# Side-chain swaps in a minibinder against a YceI-like protein

The surface this binder covers is a stretch of beta sheet and its adjoining loops, where greasy and aromatic side chains lie among polar and charged ones. It belongs to a lipid/polyisoprenoid-binding YceI-like domain-containing protein from Bacteroidota. The 71-residue minibinder lays two helices across it.

Target sequence: MTTFNIQTESSTVNWTGKKVLGLHTGTIQIKNGFLSFENDEIIDGEIHIDMTSIVITDISDKSIYKEFFDHLNHDDFFSVDQFKTASLKINNGRKENMHYIISGDLTIKNITQPIHFTATVEIFSDFLHALGEIKIDRTLYNIRYGSGKFIPNLGDKLIYDEFVLQFKLVGQR

Starting binder: QLTYEEMEALFKILREKLEKYFAMSPEEQAKKRALYDALVDAKFALMLRYNRQVLADEEAEEEGGEGESSQ

Here is the predicted structure of the unmutated complex.
């Protein structure tokens, strides 16, 4: 068993949220985490996300930035004052060449849901590099603001239920 | 367009260059930090291309397999 600890300063998580007439992008920070391997398979892992670290990267107007930032942190969205950490528990990852098919449990706002995604992982020397995307349906975590599933006739105010995380991880053993 | 075999060969080259960097003294590593940063960036770019190709191939297989599997 080999365990790689996530180097948070060298790792990035970018998020993308879409609406009918555009999108917004930003970053969020990893608090800590690890991935454990046995026979080239992922057998365990935990990734803890600092929900208080949300940054919006595509809004330069300070008033518009604050409005969207306050919205993301608000109780009808992430409720960050109450839920400061999101967590991914990785149960397993099956290797297909450099590609891993990963199963885990994602907890946001104290709601836990199963999640499946793929990552490309390359291990060399004492380092692990991982890259991939996770598509998350926010409504499974009671983040329903602007959702066409729950609010009819939103028109161009609809916010897509799925948001995307793109990650680049560096781990060290 | 790179094949999987070509991408794997490029990963091997990048691994070898990174291994040489980590075999250097800490003083030499500090002098060559820009090379390290460029190698890591290149590796992640290749990893992204690899991942996108895998996902594209899986989507094509699902569409083709469903259309032909029941006959």

All structures and binding effects here come from evaluating computer-modelled interfaces, and none was measured. Each variant makes one swap in the template, meaning the best binder so far, and is compared with it.

1. Arg15Lys shortens a positive side chain on the binder's first helix, where arginine forms a salt bridge with target Glu122 and rests against target Phe124. Predicted affinity falls. Lysine keeps the Phe124 contact but loses Glu122, which suggests that charge alone cannot replace arginine's reach and broad tip.

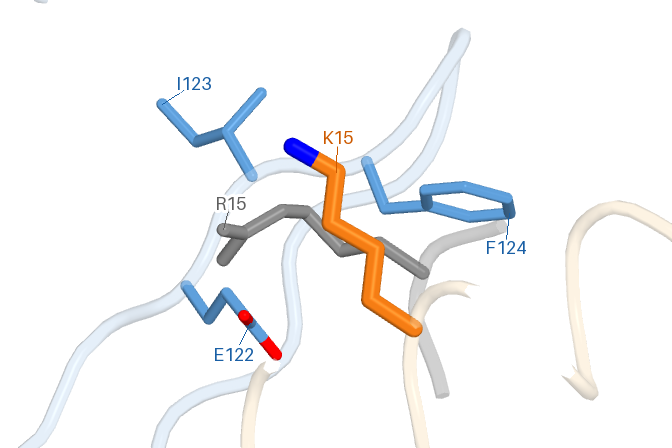
Arg15Lys near target Glu122 and Phe124, with the old side chain in gray, the new one in orange and target residues in blue. These views use one predicted model apiece and draw its polar contacts as dashes; the text follows the consensus of the predictions, so the two can differ.

2. Val40Arg puts a long, charged residue on the second helix in place of a small one that touches target His129. The variant ranks worse. It cannot be placed reliably on the target, so there are no contacts to explain why.

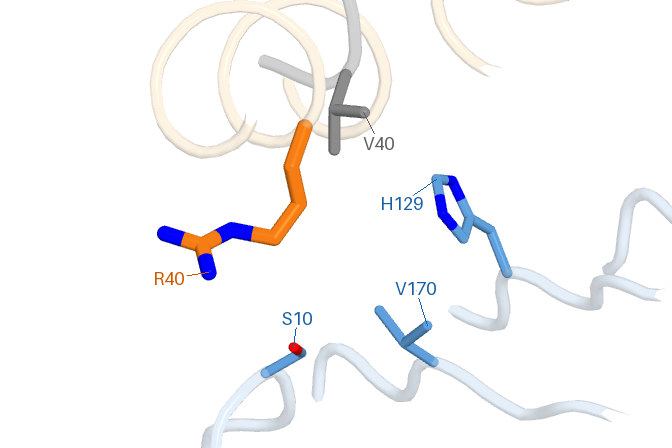
Val40Arg with target Ser10, His129 and Val170.

3. Lys43Leu replaces a second-helix lysine that pairs its charge with target Glu122 and leans on target His129. The predicted effect is negative. The new binding geometry is uncertain, but a purely hydrocarbon side chain is plausibly a poor partner for these polar neighbours.

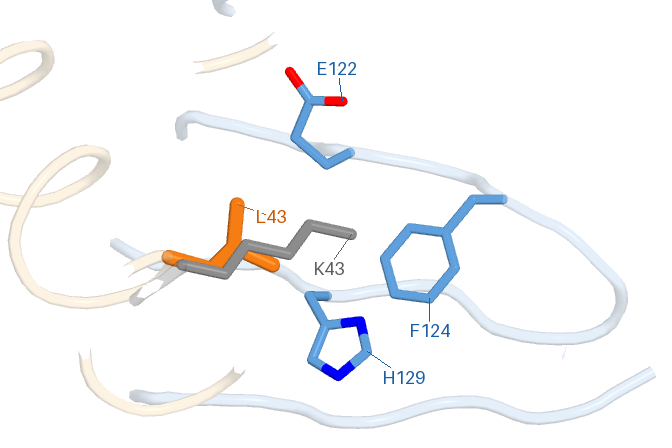
Lys43Leu beside target Glu122, Phe124 and His129.

4. Tyr50Asn trades a second-helix ring, lying against target Met98 and Thr120, for a short amide. Predicted affinity falls steeply. No dependable model of the complex emerges, though asparagine is probably too small to cover the same patch.

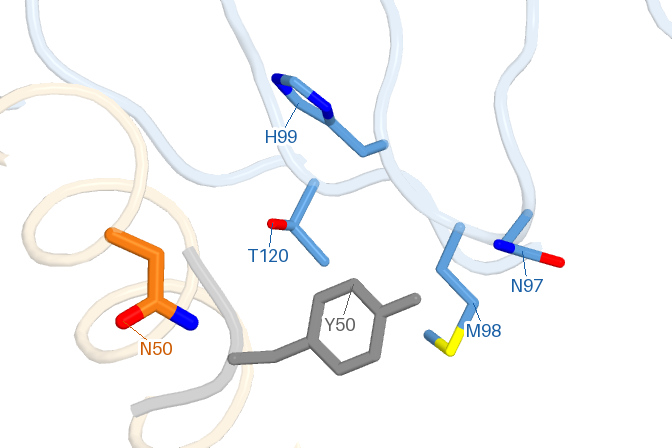
Tyr50Asn, laid onto the template's pose, with target Met98, His99 and Thr120.

5. Lys43Gly removes the side chain that meets target Glu122 and His129. This variant is expected to be a much weaker binder. Its position on the target is unresolved, but glycine offers no side-chain contacts and tends to loosen helices, and either could contribute.

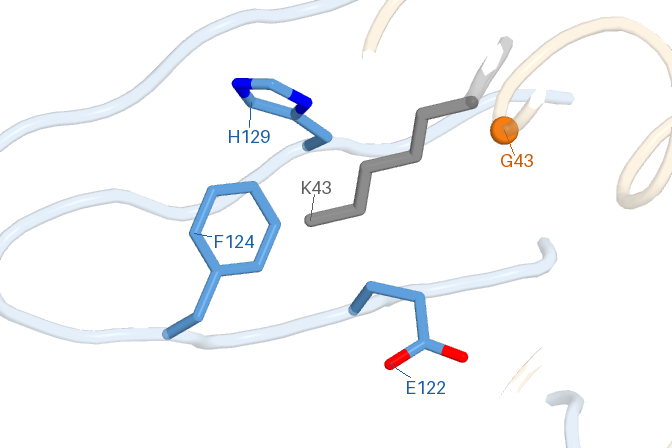
Lys43Gly with target Glu122, Phe124 and His129.

6. Phe44Thr shrinks a second-helix residue whose ring spans target His129, Leu131, Lys168 and Val170. It ranks worse than the template. Threonine only grazes Lys168, and binder Lys43 loses touch with His129. New contacts elsewhere, including a hydrogen bond from binder Tyr50 to the backbone of target Met98, apparently do not make up for the ring.

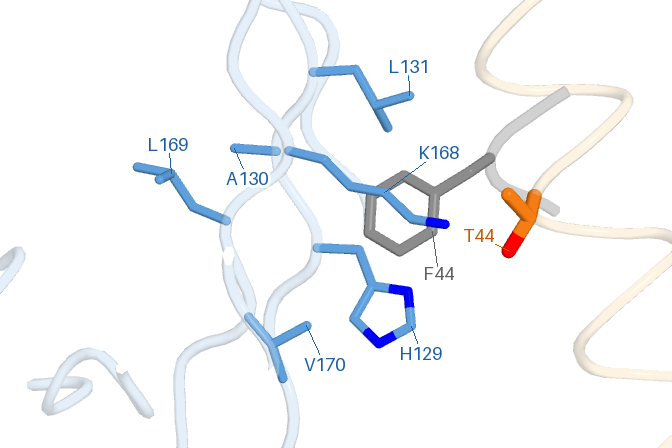
Phe44Thr among target His129, Leu131, Lys168 and Val170.

7. Leu18Phe places a ring on the first helix where leucine touches target Phe124. Predicted affinity is essentially unchanged, and the template keeps leucine. Phenylalanine meets the same partner and no other, so its extra bulk seems to add little.

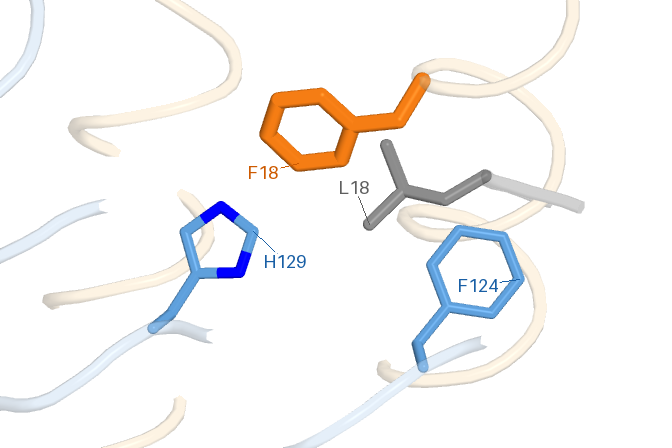
Leu18Phe near target Phe124 and His129.

8. Phe44Gly strips away the ring that covers target His129, Leu131, Lys168 and Val170. The result is expected to be a weaker binder. Lost hydrophobic packing is a reasonable guess at the cause, although the modelled complex is too uncertain to confirm it.

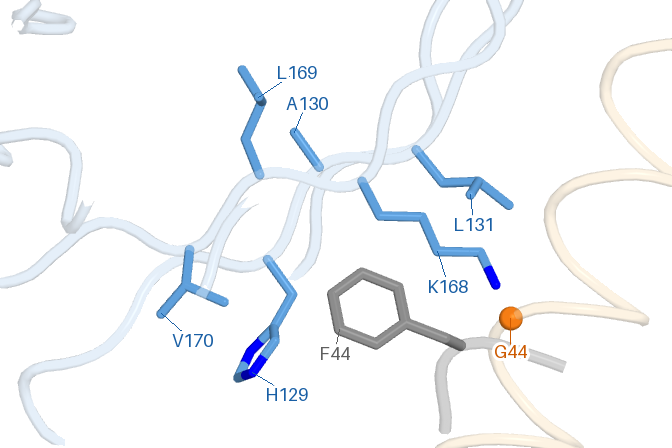
Phe44Gly with target His129, Leu131, Lys168 and Val170.

9. Glu58Met changes an acidic residue far along the second helix that only brushes target His99. Predicted affinity rises, and this variant becomes the template. Methionine settles against target Thr118, binder Asn51 moves its hydrogen bond from target Thr120 to Thr118, and binder Arg52 gains a salt bridge with target Glu133. A flexible, nonpolar side chain may suit this edge of the site, though the neighbouring shifts could also contribute.

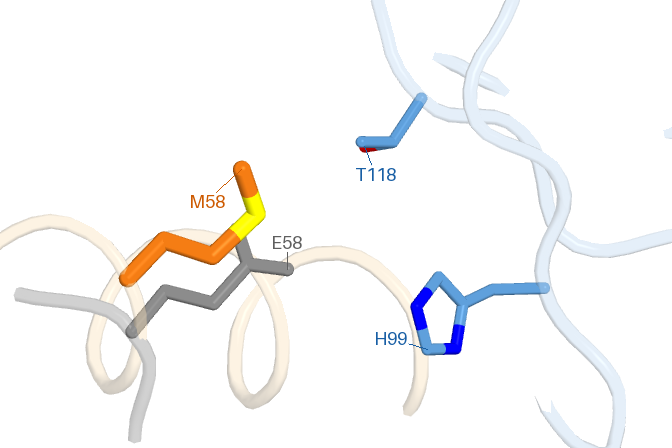
Glu58Met beside target His99 and Thr118.

10. Phe44Tyr adds a hydroxyl to the ring that sits on target His129, Leu131, Lys168 and Val170. The predicted effect is strongly negative. Tyrosine hydrogen-bonds to His129 but gives up Val170, while binder Phe22 and Leu48 lose target Phe127 and Leu131, respectively. Making room for the hydroxyl seems to disturb more packing than the new bond is worth.

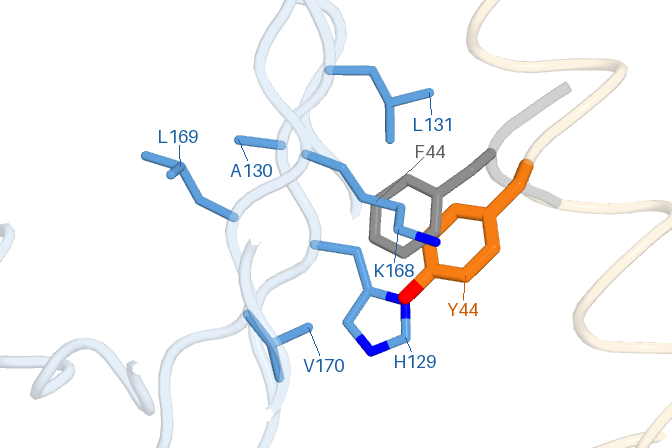
Phe44Tyr among target His129, Leu131, Lys168 and Val170.

11. Lys43His substitutes a compact polar ring for the lysine, which in this template has a salt bridge to target Glu122 and a hydrogen bond to target His129. The variant ranks far better and takes over as the template. Histidine hydrogen-bonds to both residues and also reaches target Phe124. Binder Phe11, Arg15 and Met47 gain packing against Glu122, although the links from binder Asn51 to target Thr118 and from binder Arg52 to target Glu133 disappear. The likely advantage is a side chain that combines polar bonding with a close fit.

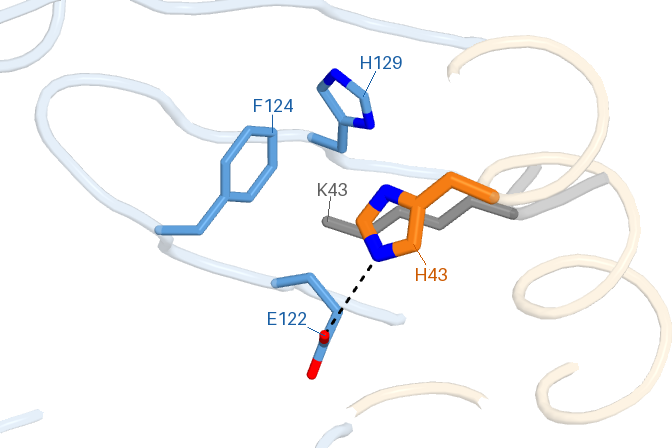
Lys43His with target Glu122, Phe124 and His129.

12. Arg15Ala cuts back the arginine that bridges to target Glu122 and touches target Phe124. Predicted affinity falls sharply. Alanine hardly reaches Phe124, and Glu122 also loses its hydrogen bond with binder His43 and its contact with binder Met47. Binder Glu19 picks up a hydrogen bond to the backbone of target Ser125, apparently small compensation for the disruption around Glu122.

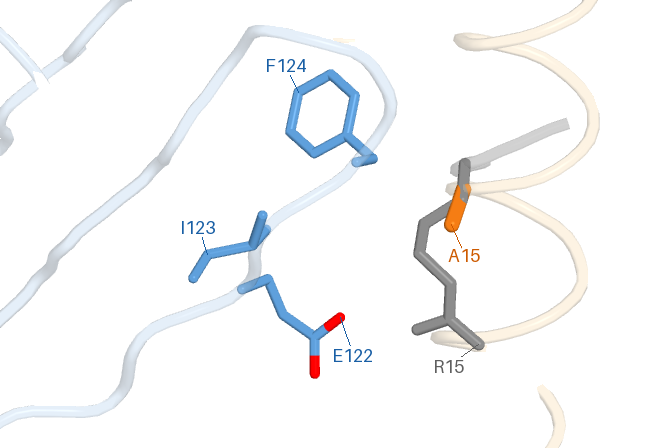
Arg15Ala near target Glu122 and Phe124.

13. Glu19Trp brings a bulky double ring to a first-helix position that lies against target Phe124. This variant ranks far worse. Crowding is possible, but without a trustworthy bound structure the cause stays open.

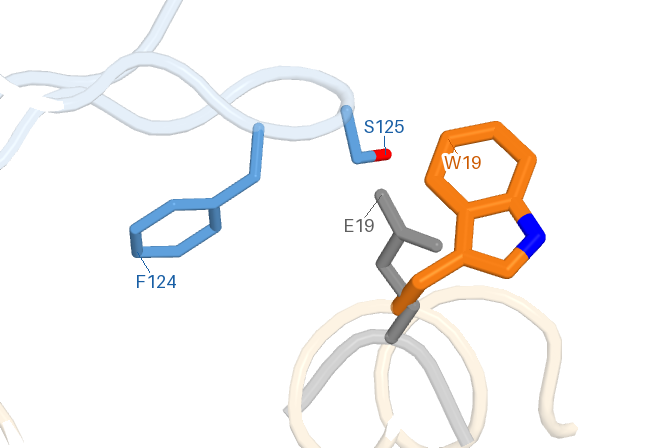
Glu19Trp beside target Phe124 and Ser125.

14. Met47Thr alters the middle of the second helix, where methionine stretches across target Thr120, Glu122, His129, Ala130 and Leu131. A much weaker binder is expected. The model does not settle on a clear placement, but short, branched threonine probably cannot span both strands as methionine does.

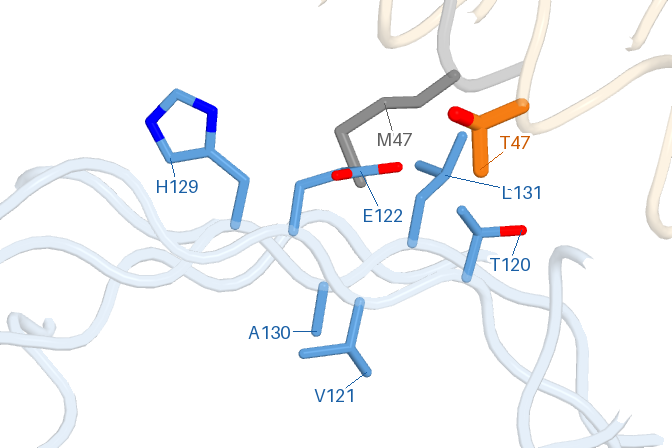
Met47Thr with target Thr120, Glu122, His129 and Leu131.

15. Phe11Glu puts an acid on the first helix in place of a ring that contacts target Met98 and Glu122. The predicted effect is large and negative. Glutamate still touches both, but brings its negative charge close to that of Glu122. Repulsion probably explains why Glu122 loses its hydrogen bond with binder His43 and its packing with binder Arg15 and Met47.

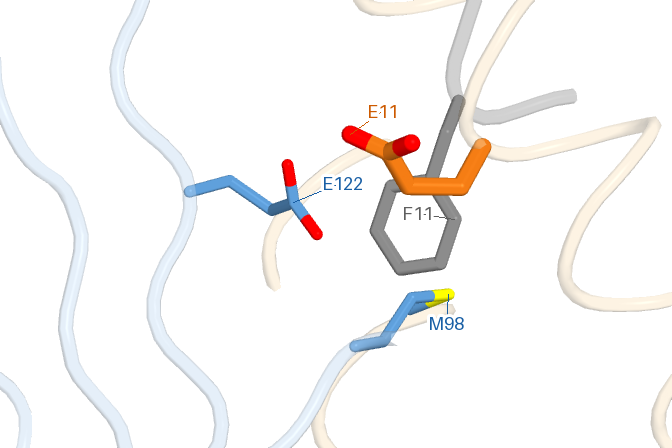
Phe11Glu near target Met98 and Glu122.

16. Phe11His exchanges the same ring, next to target Met98 and Glu122, for a smaller, polar one. Predicted affinity falls a long way. Histidine keeps both contacts and hydrogen-bonds to Glu122, while binder His43 loses its own bond to that residue and contacts shuffle along the second helix. Both swaps at position 11 break the His43 bond, suggesting that a nonpolar ring here helps preserve it.

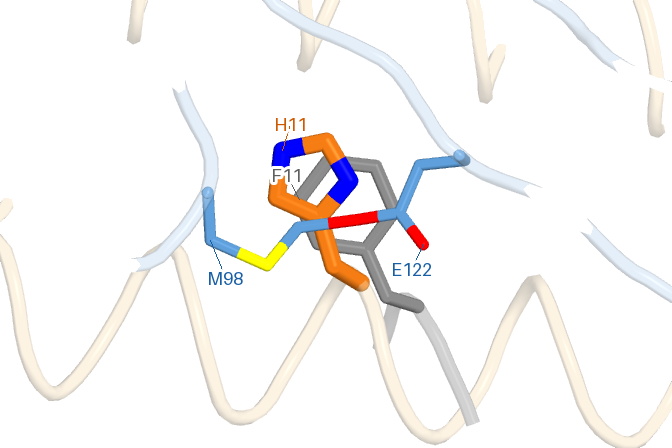
Phe11His near target Met98 and Glu122.

17. Phe22His makes a polar ring of the first-helix residue that lies against target Phe124 and Phe127. The variant ranks better, and the swap is kept. Histidine has the same partners, so the local contacts do not explain the gain. It may come from a small resettling of the second helix: binder Leu48 and Arg52 engage target Glu133, the latter through a salt bridge, and binder Asn51 bonds to the backbone of target Thr120. In exchange, binder Leu55 leaves Glu133 and binder Met58 leaves target Thr118.

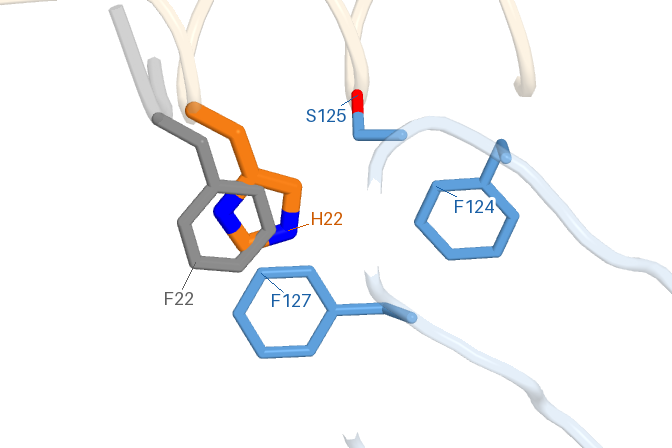
Phe22His with target Phe124, Ser125 and Phe127.

The best design of the series carries Glu58Met, Lys43His and Phe22His. It ranks far better than the starting binder, and its interface is predicted with confidence.

Final binder: QLTYEEMEALFKILREKLEKYHAMSPEEQAKKRALYDALVDAHFALMLRYNRQVLADMEAEEEGGEGESSQ

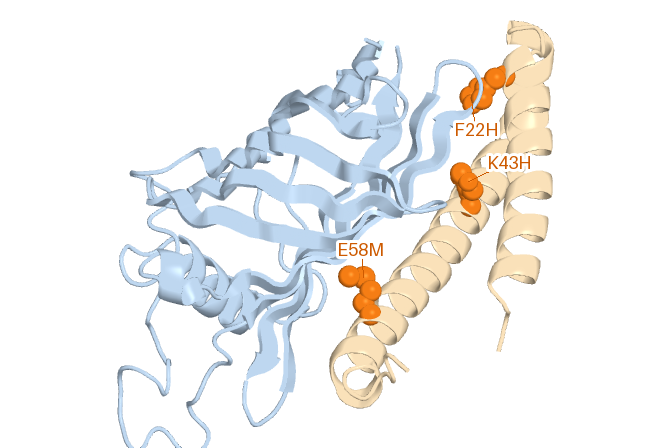
The final complex, with the target in pale blue, the binder in pale orange and the side chains that differ from the start as orange spheres.

So what does this target want? The predictions favor a binder that surrounds target Glu122 with an arginine at position 15 for the salt bridge, a histidine at 43 that also bonds to target His129, and a nonpolar phenylalanine at 11. Alongside that cluster, they favor broad packing from binder Phe44 and Met47 over target His129 and Leu131, and from binder Tyr50 over target Met98 and Thr120.

Toward the edges, the predictions prefer histidine to phenylalanine at binder position 22, and methionine to glutamate at 58, which ends up against target Ile101. Leucine and phenylalanine serve about equally at 18. They argue against shrinking the side chains at 15, 44, 47 or 50, against leucine or glycine at 43, and against arginine at 40, tryptophan at 19 or an acid at 11. They also disfavor tyrosine at 44 and histidine at 11, each of which gains a hydrogen bond while disturbing contacts already in place.